Shaping a minibinder for an HxlR family regulator

How does a small helical protein grip a surface that is part greasy and part charged? This site on an HxlR family transcriptional regulator from Streptomyces mixes tryptophan and leucine with acids, arginine and histidine. A partner must cover the nonpolar groups while compensating the polar ones for the water they lose.

Target sequence: MVHRRHDPDVCGVTAAIAVIEGKWKTTLLWLLESGPHRPAELRRRVPGLSEKVLTGALREMEADGLVHREVHDVLPPKTVYSLTAFGRELSEALAPLSDWGHRRLERLAEAVPPAS

Starting binder, 76 residues: PESVKQRALKAADRLAAKYGFGGNQINLLHYLIRQAAKGKDEEAAKVVERSGKRMGYDPEDVKKAVEEIVKIVKSN

The predicted pose of the binder on its target:
């Protein structure tokens, strides 16, 4: 299932989708657009996001070069995540796709007859 | 000084915390920011409000969030 991330025949759209695959990564990108966040702050903004799932998603996003993990040298250590320049590019690239998606959802809502 | 976009994004975070909006509704507030910057705030507000009702949020809370975001985007 995941072998497609390394397939040289994959188109750019498919490659981009592979790095945001999963339920939470696009939401995390958008939350970080406003600035750096600690993991606890991210969890508070997304009900249903467990610490284990969040940590996994952030580690994958770090491995894909989308986020930067900074550990502050204090006691106890404080971890903060922020968008890299590459991550910000992806977030900006997703905006028109999200806009198109919201327009599609509006069109679907208009096609549904009103209840009688 | 903070840009209009950054102020609107921070307000969206605050409003989501205040009204308990989940990630999908936060993404719609970001959509509203972008559309308001293009002068399409009225159309986008309808999308955000319709989605909020469908998601079970208080319509008055959603309306207040939309109004505050649009006010920020159009402030300069």

All structures and outcomes here come from computation, and none was measured in an experiment. Each round alters the current lead, initially the starting binder, and is judged against it.

Round 1. Binder Phe21, in a loop, grazes target Arg45, while Leu28 in helix 2 rests against target His102. What follows from isoleucine in place of Phe21 and histidine in place of Leu28?

Prediction: The variant performs about the same in silico and is set aside. Ile21 still grazes Arg45, and His28 adds a hydrogen bond to His102. Elsewhere, binder Ala17 meets target Arg45 and binder Arg34 bonds to target Ser98, so extra contacts need not mean a better design.

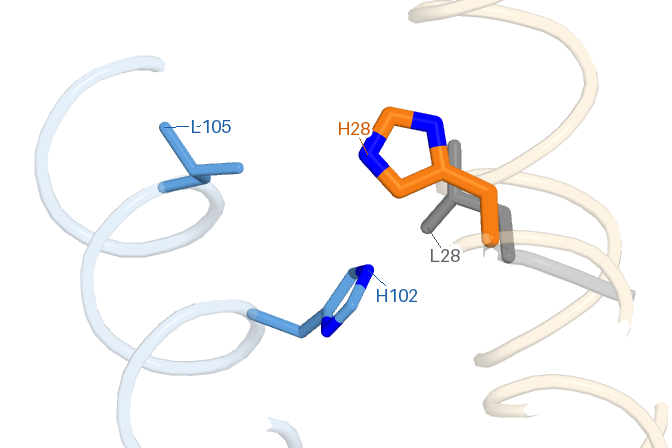
Histidine in place of Leu28, with the old side chain gray, the new one orange, and target His102 and Leu105 blue. Throughout, dashed lines are the polar contacts of just the one model drawn; the description keeps to bonds found in a majority of the models.

Round 2. Binder His30, in helix 2, lies against target Trp30. How does lysine in place of His30 fare?

Prediction: It underperforms in silico and is dropped. The model finds no reliable placement for the binder, perhaps because a flexible, charged chain covers tryptophan less well than a flat ring does.

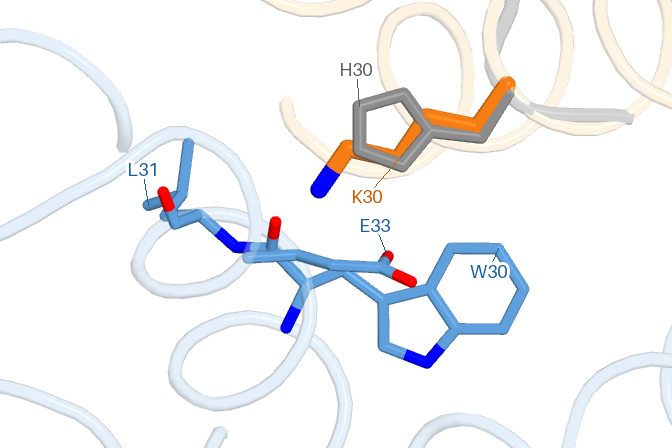
Lysine in place of His30, overlaid on the earlier pose beside target Trp30, Leu31 and Glu33.

Round 3. Binder Gly23 in helix 2 brushes target Thr27 and Arg45, and Arg50 in helix 3 just reaches target Glu106. What about aspartate in place of Gly23 with serine in place of Arg50?

Prediction: A weaker binder is expected, with no dependable pose, and neither substitution is kept. Aspartate may be awkward to bury, or serine may forfeit attraction to Glu106; the effects cannot be separated.

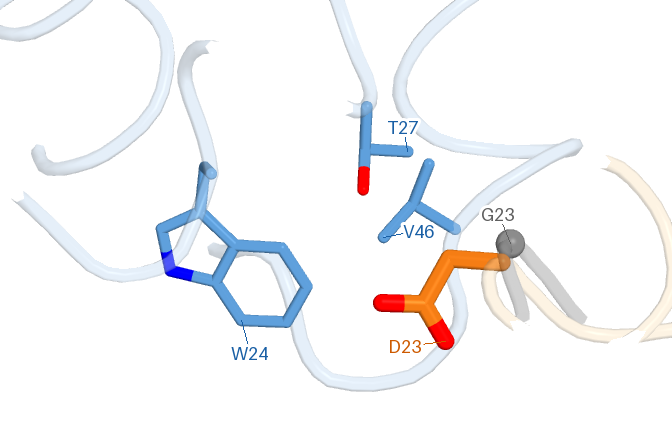
Aspartate in place of Gly23, near target Trp24, Thr27 and Val46.

Round 4. In binder helix 2, Tyr31 covers target Asp99 and His102, while Arg34 touches target Ala95 and forms a salt bridge with Asp99. What happens with arginine in place of Tyr31 and isoleucine in place of Arg34?

Prediction: The pair underperforms in silico and is discarded. Its docking is uncertain, and losing either the ring or the salt bridge could be responsible.

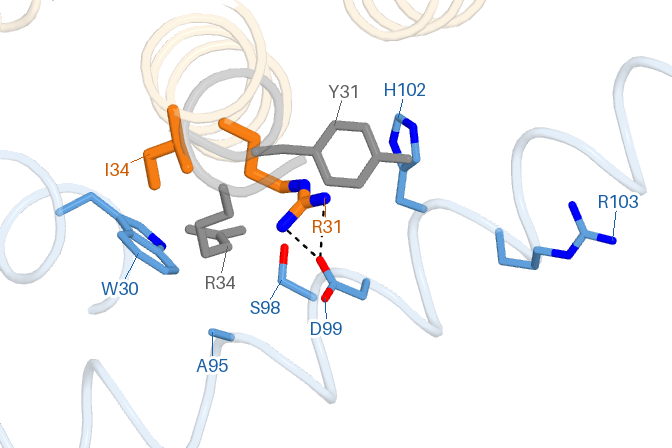
Arginine in place of Tyr31 and isoleucine in place of Arg34, with target Ala95, Asp99 and His102.

Round 5. Binder Asp13, in helix 1, hydrogen-bonds to target Ser34. What does asparagine in place of Asp13 do?

Prediction: Binding is expected to weaken, so aspartate stays. No trustworthy pose emerges, but the similar size of the two residues suggests that the charge matters, possibly because target Arg45 is nearby.

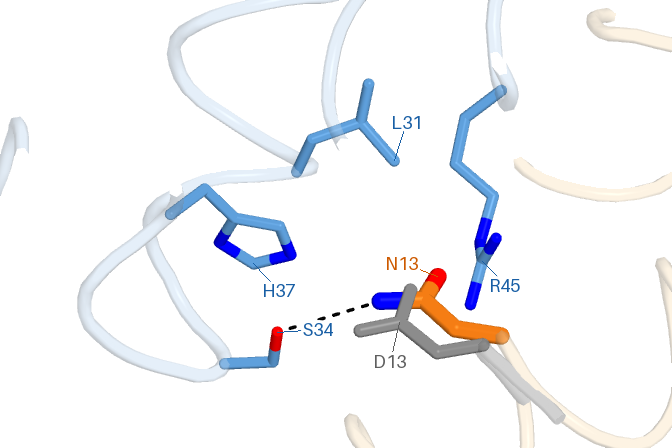
Asparagine in place of Asp13, with target Ser34, His37 and Arg45.

Round 6. Binder Leu9, in helix 1, lightly touches target Glu33 and Ser34. How does alanine in place of Leu9 compare?

Prediction: It underperforms in silico, without a settled pose, and is not retained. Leucine's bulk may shield the interface edge or support the binder's own fold.

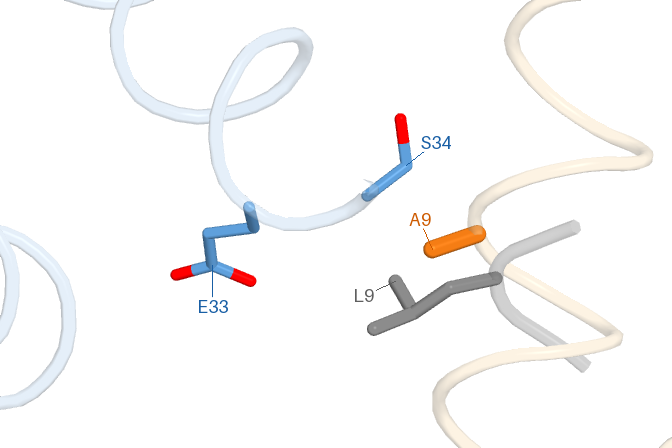
Alanine in place of Leu9, beside target Glu33 and Ser34.

Round 7. Binder Arg34 contacts target Ala95 and pairs with target Asp99. What is the effect of isoleucine in place of Arg34 alone?

Prediction: The variant is expected to be a weaker binder, and arginine remains. The complex cannot be modelled with confidence, plausibly because isoleucine offers Asp99 no charged partner.

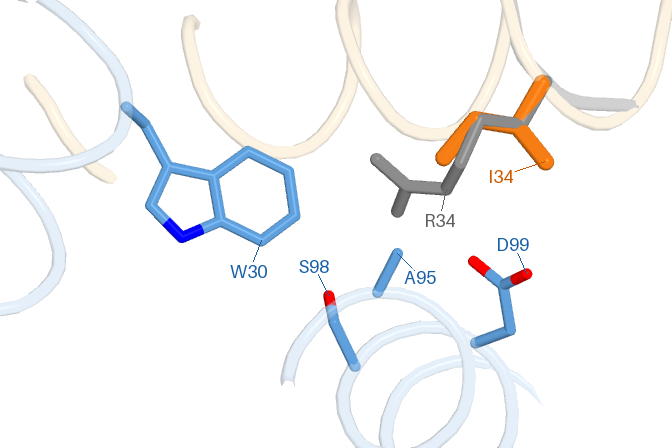
Isoleucine in place of Arg34, overlaid on the earlier pose near target Ala95, Ser98 and Asp99.

Round 8. Binder Ser51, in helix 3, has no consistent contact with the target. What comes of arginine in place of Ser51?

Prediction: The modelled interface improves, and this variant becomes the current lead. Arg51 hydrogen-bonds to target His102, lies against Leu105 and forms a salt bridge with Glu106. Its length and charge probably let it engage a patch beyond serine's reach.

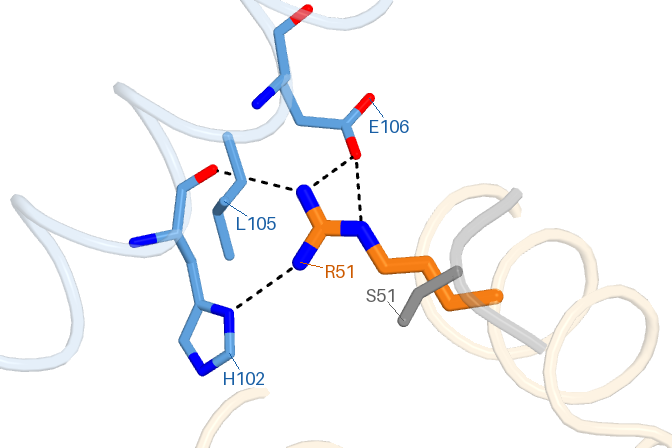
Arginine in place of Ser51, with target His102, Leu105 and Glu106.

Round 9. In the current lead, binder Asp13 hydrogen-bonds to target His37 and forms a salt bridge with target Arg45. How does glutamate in place of Asp13 fare?

Prediction: The modelled interface deteriorates, so aspartate is kept. Glutamate preserves both interactions, but binder Gln6 loses its bond to the backbone of target Ser34, and binder Leu9 leaves target Glu33. The longer side chain may nudge helix 1 out of position.

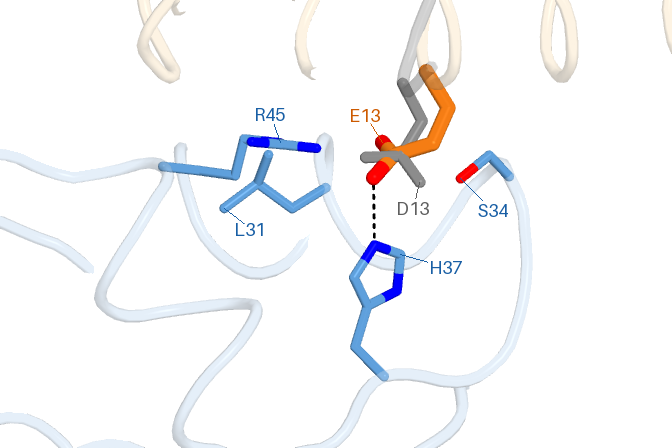
Glutamate in place of Asp13, near target Ser34, His37 and Arg45.

Round 10. Binder Gly23 now shares a backbone-to-backbone hydrogen bond with target Arg45. What follows from alanine in place of Gly23?

Prediction: Alanine outperforms glycine in silico and joins the current lead. The backbone bond persists, and Ala23 also meets target Leu31. Its methyl group likely fills a small nonpolar gap and may steady the helix.

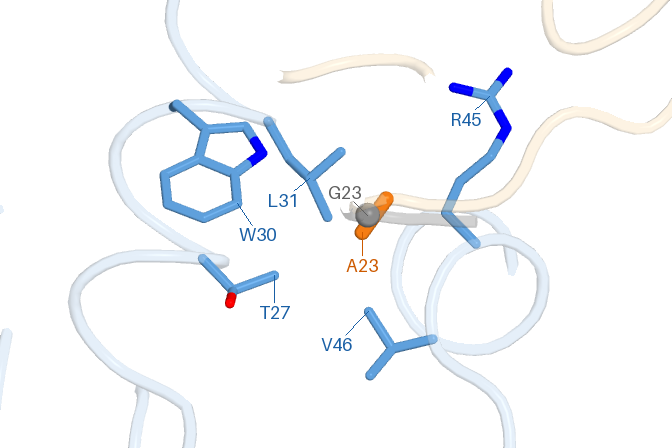
Alanine in place of Gly23, with target Thr27, Leu31 and Arg45.

Round 11. Binder Tyr31 spans target Asp99 and His102. What happens with isoleucine in place of Tyr31?

Prediction: A much weaker binder is expected, and tyrosine stays. Ile31 retains only the His102 contact, while target Asp99 loses its packing against binder Arg34 and its salt bridge with binder Lys38. The broad aromatic ring appears to support this whole cluster.

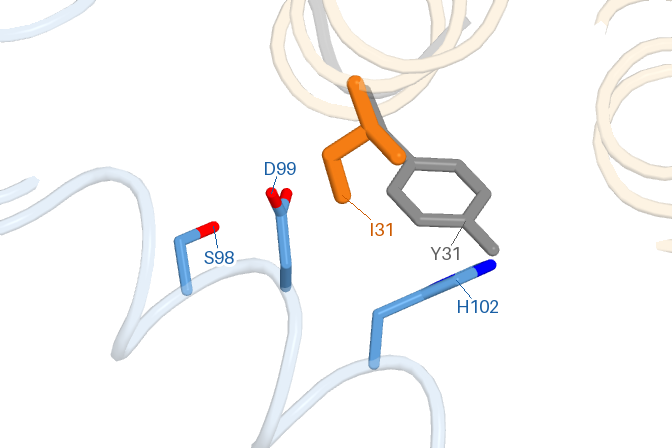
Isoleucine in place of Tyr31, beside target Ser98, Asp99 and His102.

Round 12. Binder Leu9 sits against target Glu33 and Ser34, and loop residue Gly22 skims target Arg45. What about isoleucine in place of Leu9 with aspartate in place of Gly22?

Prediction: The modelled interface improves, and both substitutions enter the current lead. Ile9 keeps leucine's partners and Asp22 meets target Pro47, although hydrogen bonds from binder Gln6 to target Ser34 and binder Arg51 to target His102 disappear. The added loop contact may help, but neither substitution can be credited alone.

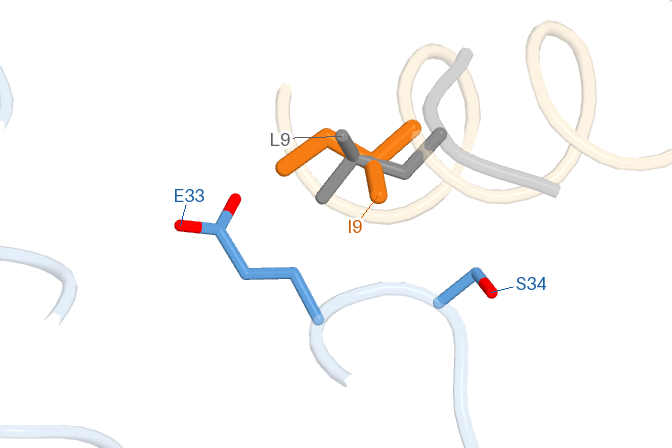
Isoleucine in place of Leu9, with target Glu33 and Ser34.

Round 13. Binder Ala17 in helix 1 scarcely reaches target Arg45, and Ser75 in binder helix 4 has no lasting target contact. What results from aspartate in place of Ala17 and glycine in place of Ser75?

Prediction: The modelled interface is about as good as before, and the current lead stands. Asp17 forms a salt bridge with Arg45, while Gly75 remains uninvolved. The bridge may add little because binder Asp13 already pairs with that arginine, or glycine may offset a gain by loosening its helix.

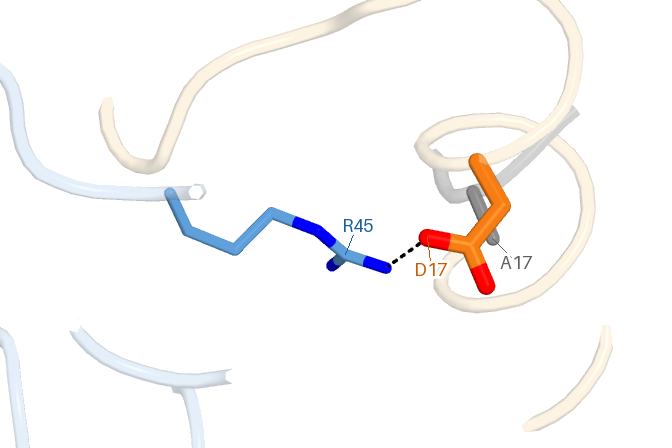
Aspartate in place of Ala17, beside target Arg45.

Round 14. Binder Arg34 now lies along target Ala95 and Asp99, hydrogen-bonds to Ser98 and forms its salt bridge with Asp99. How does glutamine in place of Arg34 compare?

Prediction: It underperforms in silico and is left behind. Gln34 keeps the packing and hydrogen-bonds to Asp99, but lacks the salt bridge and the Ser98 bond. A neutral donor apparently cannot replace the charged group.

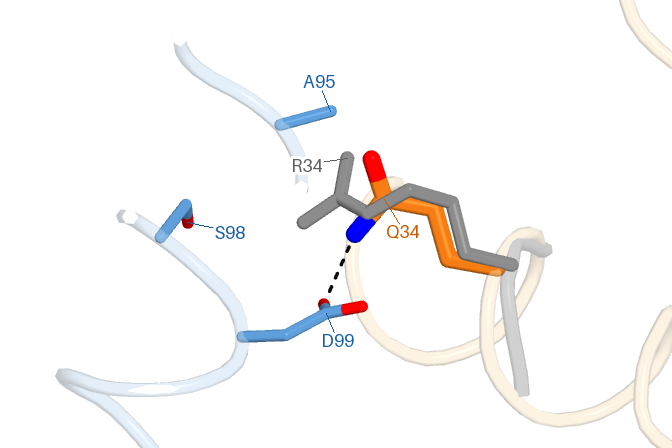
Glutamine in place of Arg34, with target Ala95, Ser98 and Asp99.

Round 15. Binder Asp22 leans on target Pro47. What does glutamine in place of Asp22 do?

Prediction: Expected binding is essentially unchanged, and aspartate remains. Gln22 touches both Pro47 and Arg45 of the target, and the tie suggests that this loop position does not require a negative charge.

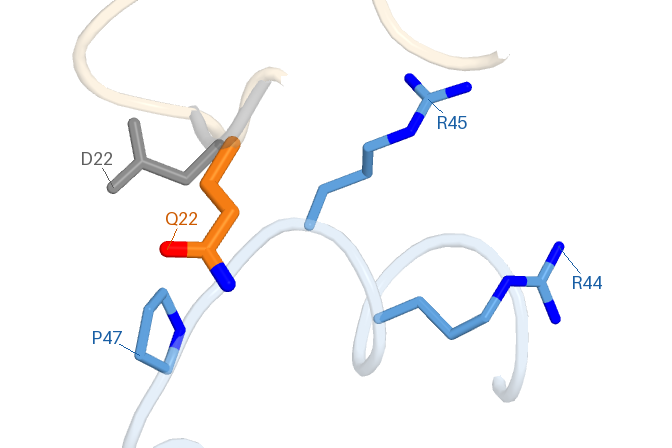
Glutamine in place of Asp22, near target Arg44, Arg45 and Pro47.

Round 16. Binder Arg34 engages target Ala95, Ser98 and Asp99. What comes of serine in place of Arg34?

Prediction: The modelled interface deteriorates, leaving the current lead unchanged. The new serine makes only a hydrogen bond to Asp99. Like isoleucine and glutamine, it probably suffers from lacking arginine's combination of reach and charge.

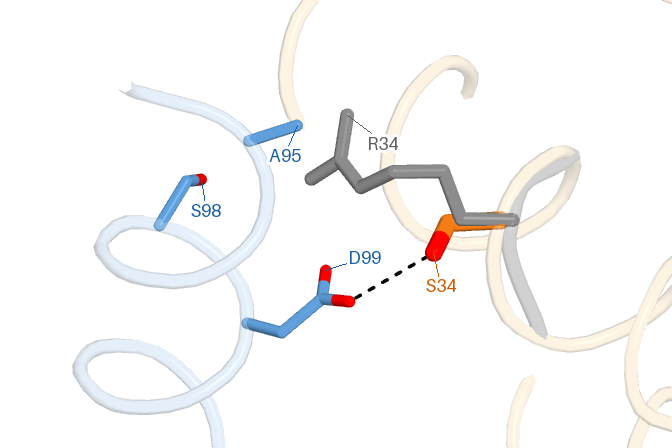
Serine in place of Arg34, beside target Ala95, Ser98 and Asp99.

Round 17. Binder Ala23 touches target Leu31 and bonds through its backbone to target Arg45. How does arginine in place of Ala23 fare?

Prediction: It underperforms by a wide margin in silico and is rejected. Arg23 gives up both contacts, instead lying against target Lys23 and Thr27 and bonding to the Lys23 backbone. Binder Asp22 leaves target Pro47, and binder Ile26 leaves target Arg45. New hydrogen bonds from binder Asp13 to target Ser34 and binder Asn27 to target Ser98 do not compensate. Arginine seems too large for this space and likely displaces its neighbours.

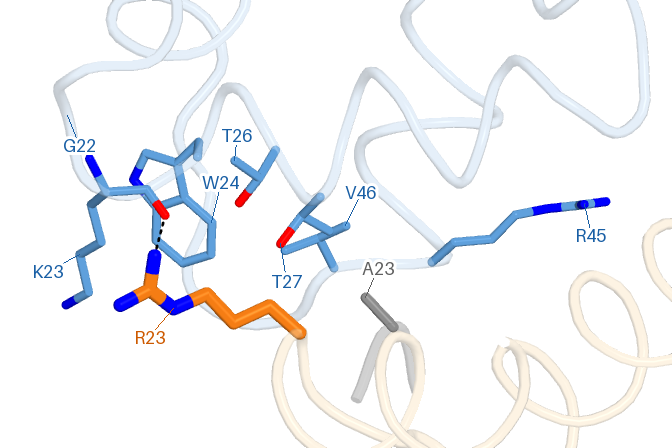
Arginine in place of Ala23, with target Lys23, Thr27 and Arg45.

The best design overall comes from round 12 and carries Ile9, Asp22, Ala23 and Arg51. Its interface is modelled with confidence, and it is expected to be a much stronger binder than the start.

Final sequence: PESVKQRAIKAADRLAAKYGFDANQINLLHYLIRQAAKGKDEEAAKVVERRGKRMGYDPEDVKKAVEEIVKIVKSN

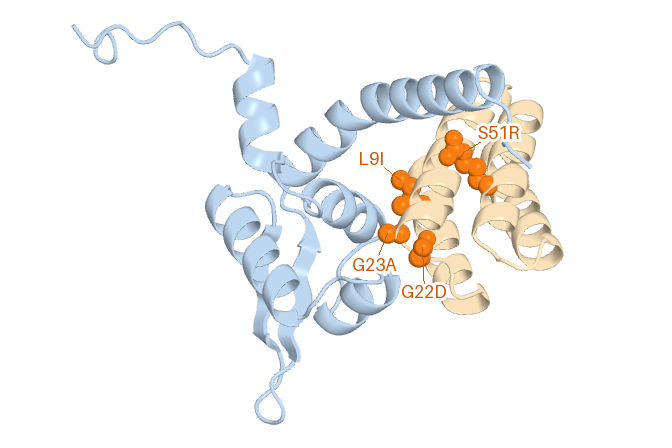
The whole final complex, with the target pale blue, the binder pale orange and the side chains that differ from the start as orange spheres.

What does this target want from a binder? The predictions favor an interface built on helix 2, with rings at binder positions 30 and 31 to cover target Trp30, Asp99 and His102, and a long, positive arginine at 34 to pair with target Asp99. At position 23 they favor a small alanine against target Leu31. On helix 1, they favor the short acid aspartate at 13, facing target Arg45, and a bulky aliphatic residue at 9.

On helix 3, they favor arginine at 51, near target Glu106, although binder Arg50 supplies that salt bridge in the final model. Binder position 22 accepts aspartate or glutamine against target Pro47. The changes to avoid, by these predictions, are shrinking position 9, neutralizing or lengthening 13, crowding 23, replacing the rings at 30 and 31, and removing the charge at 34.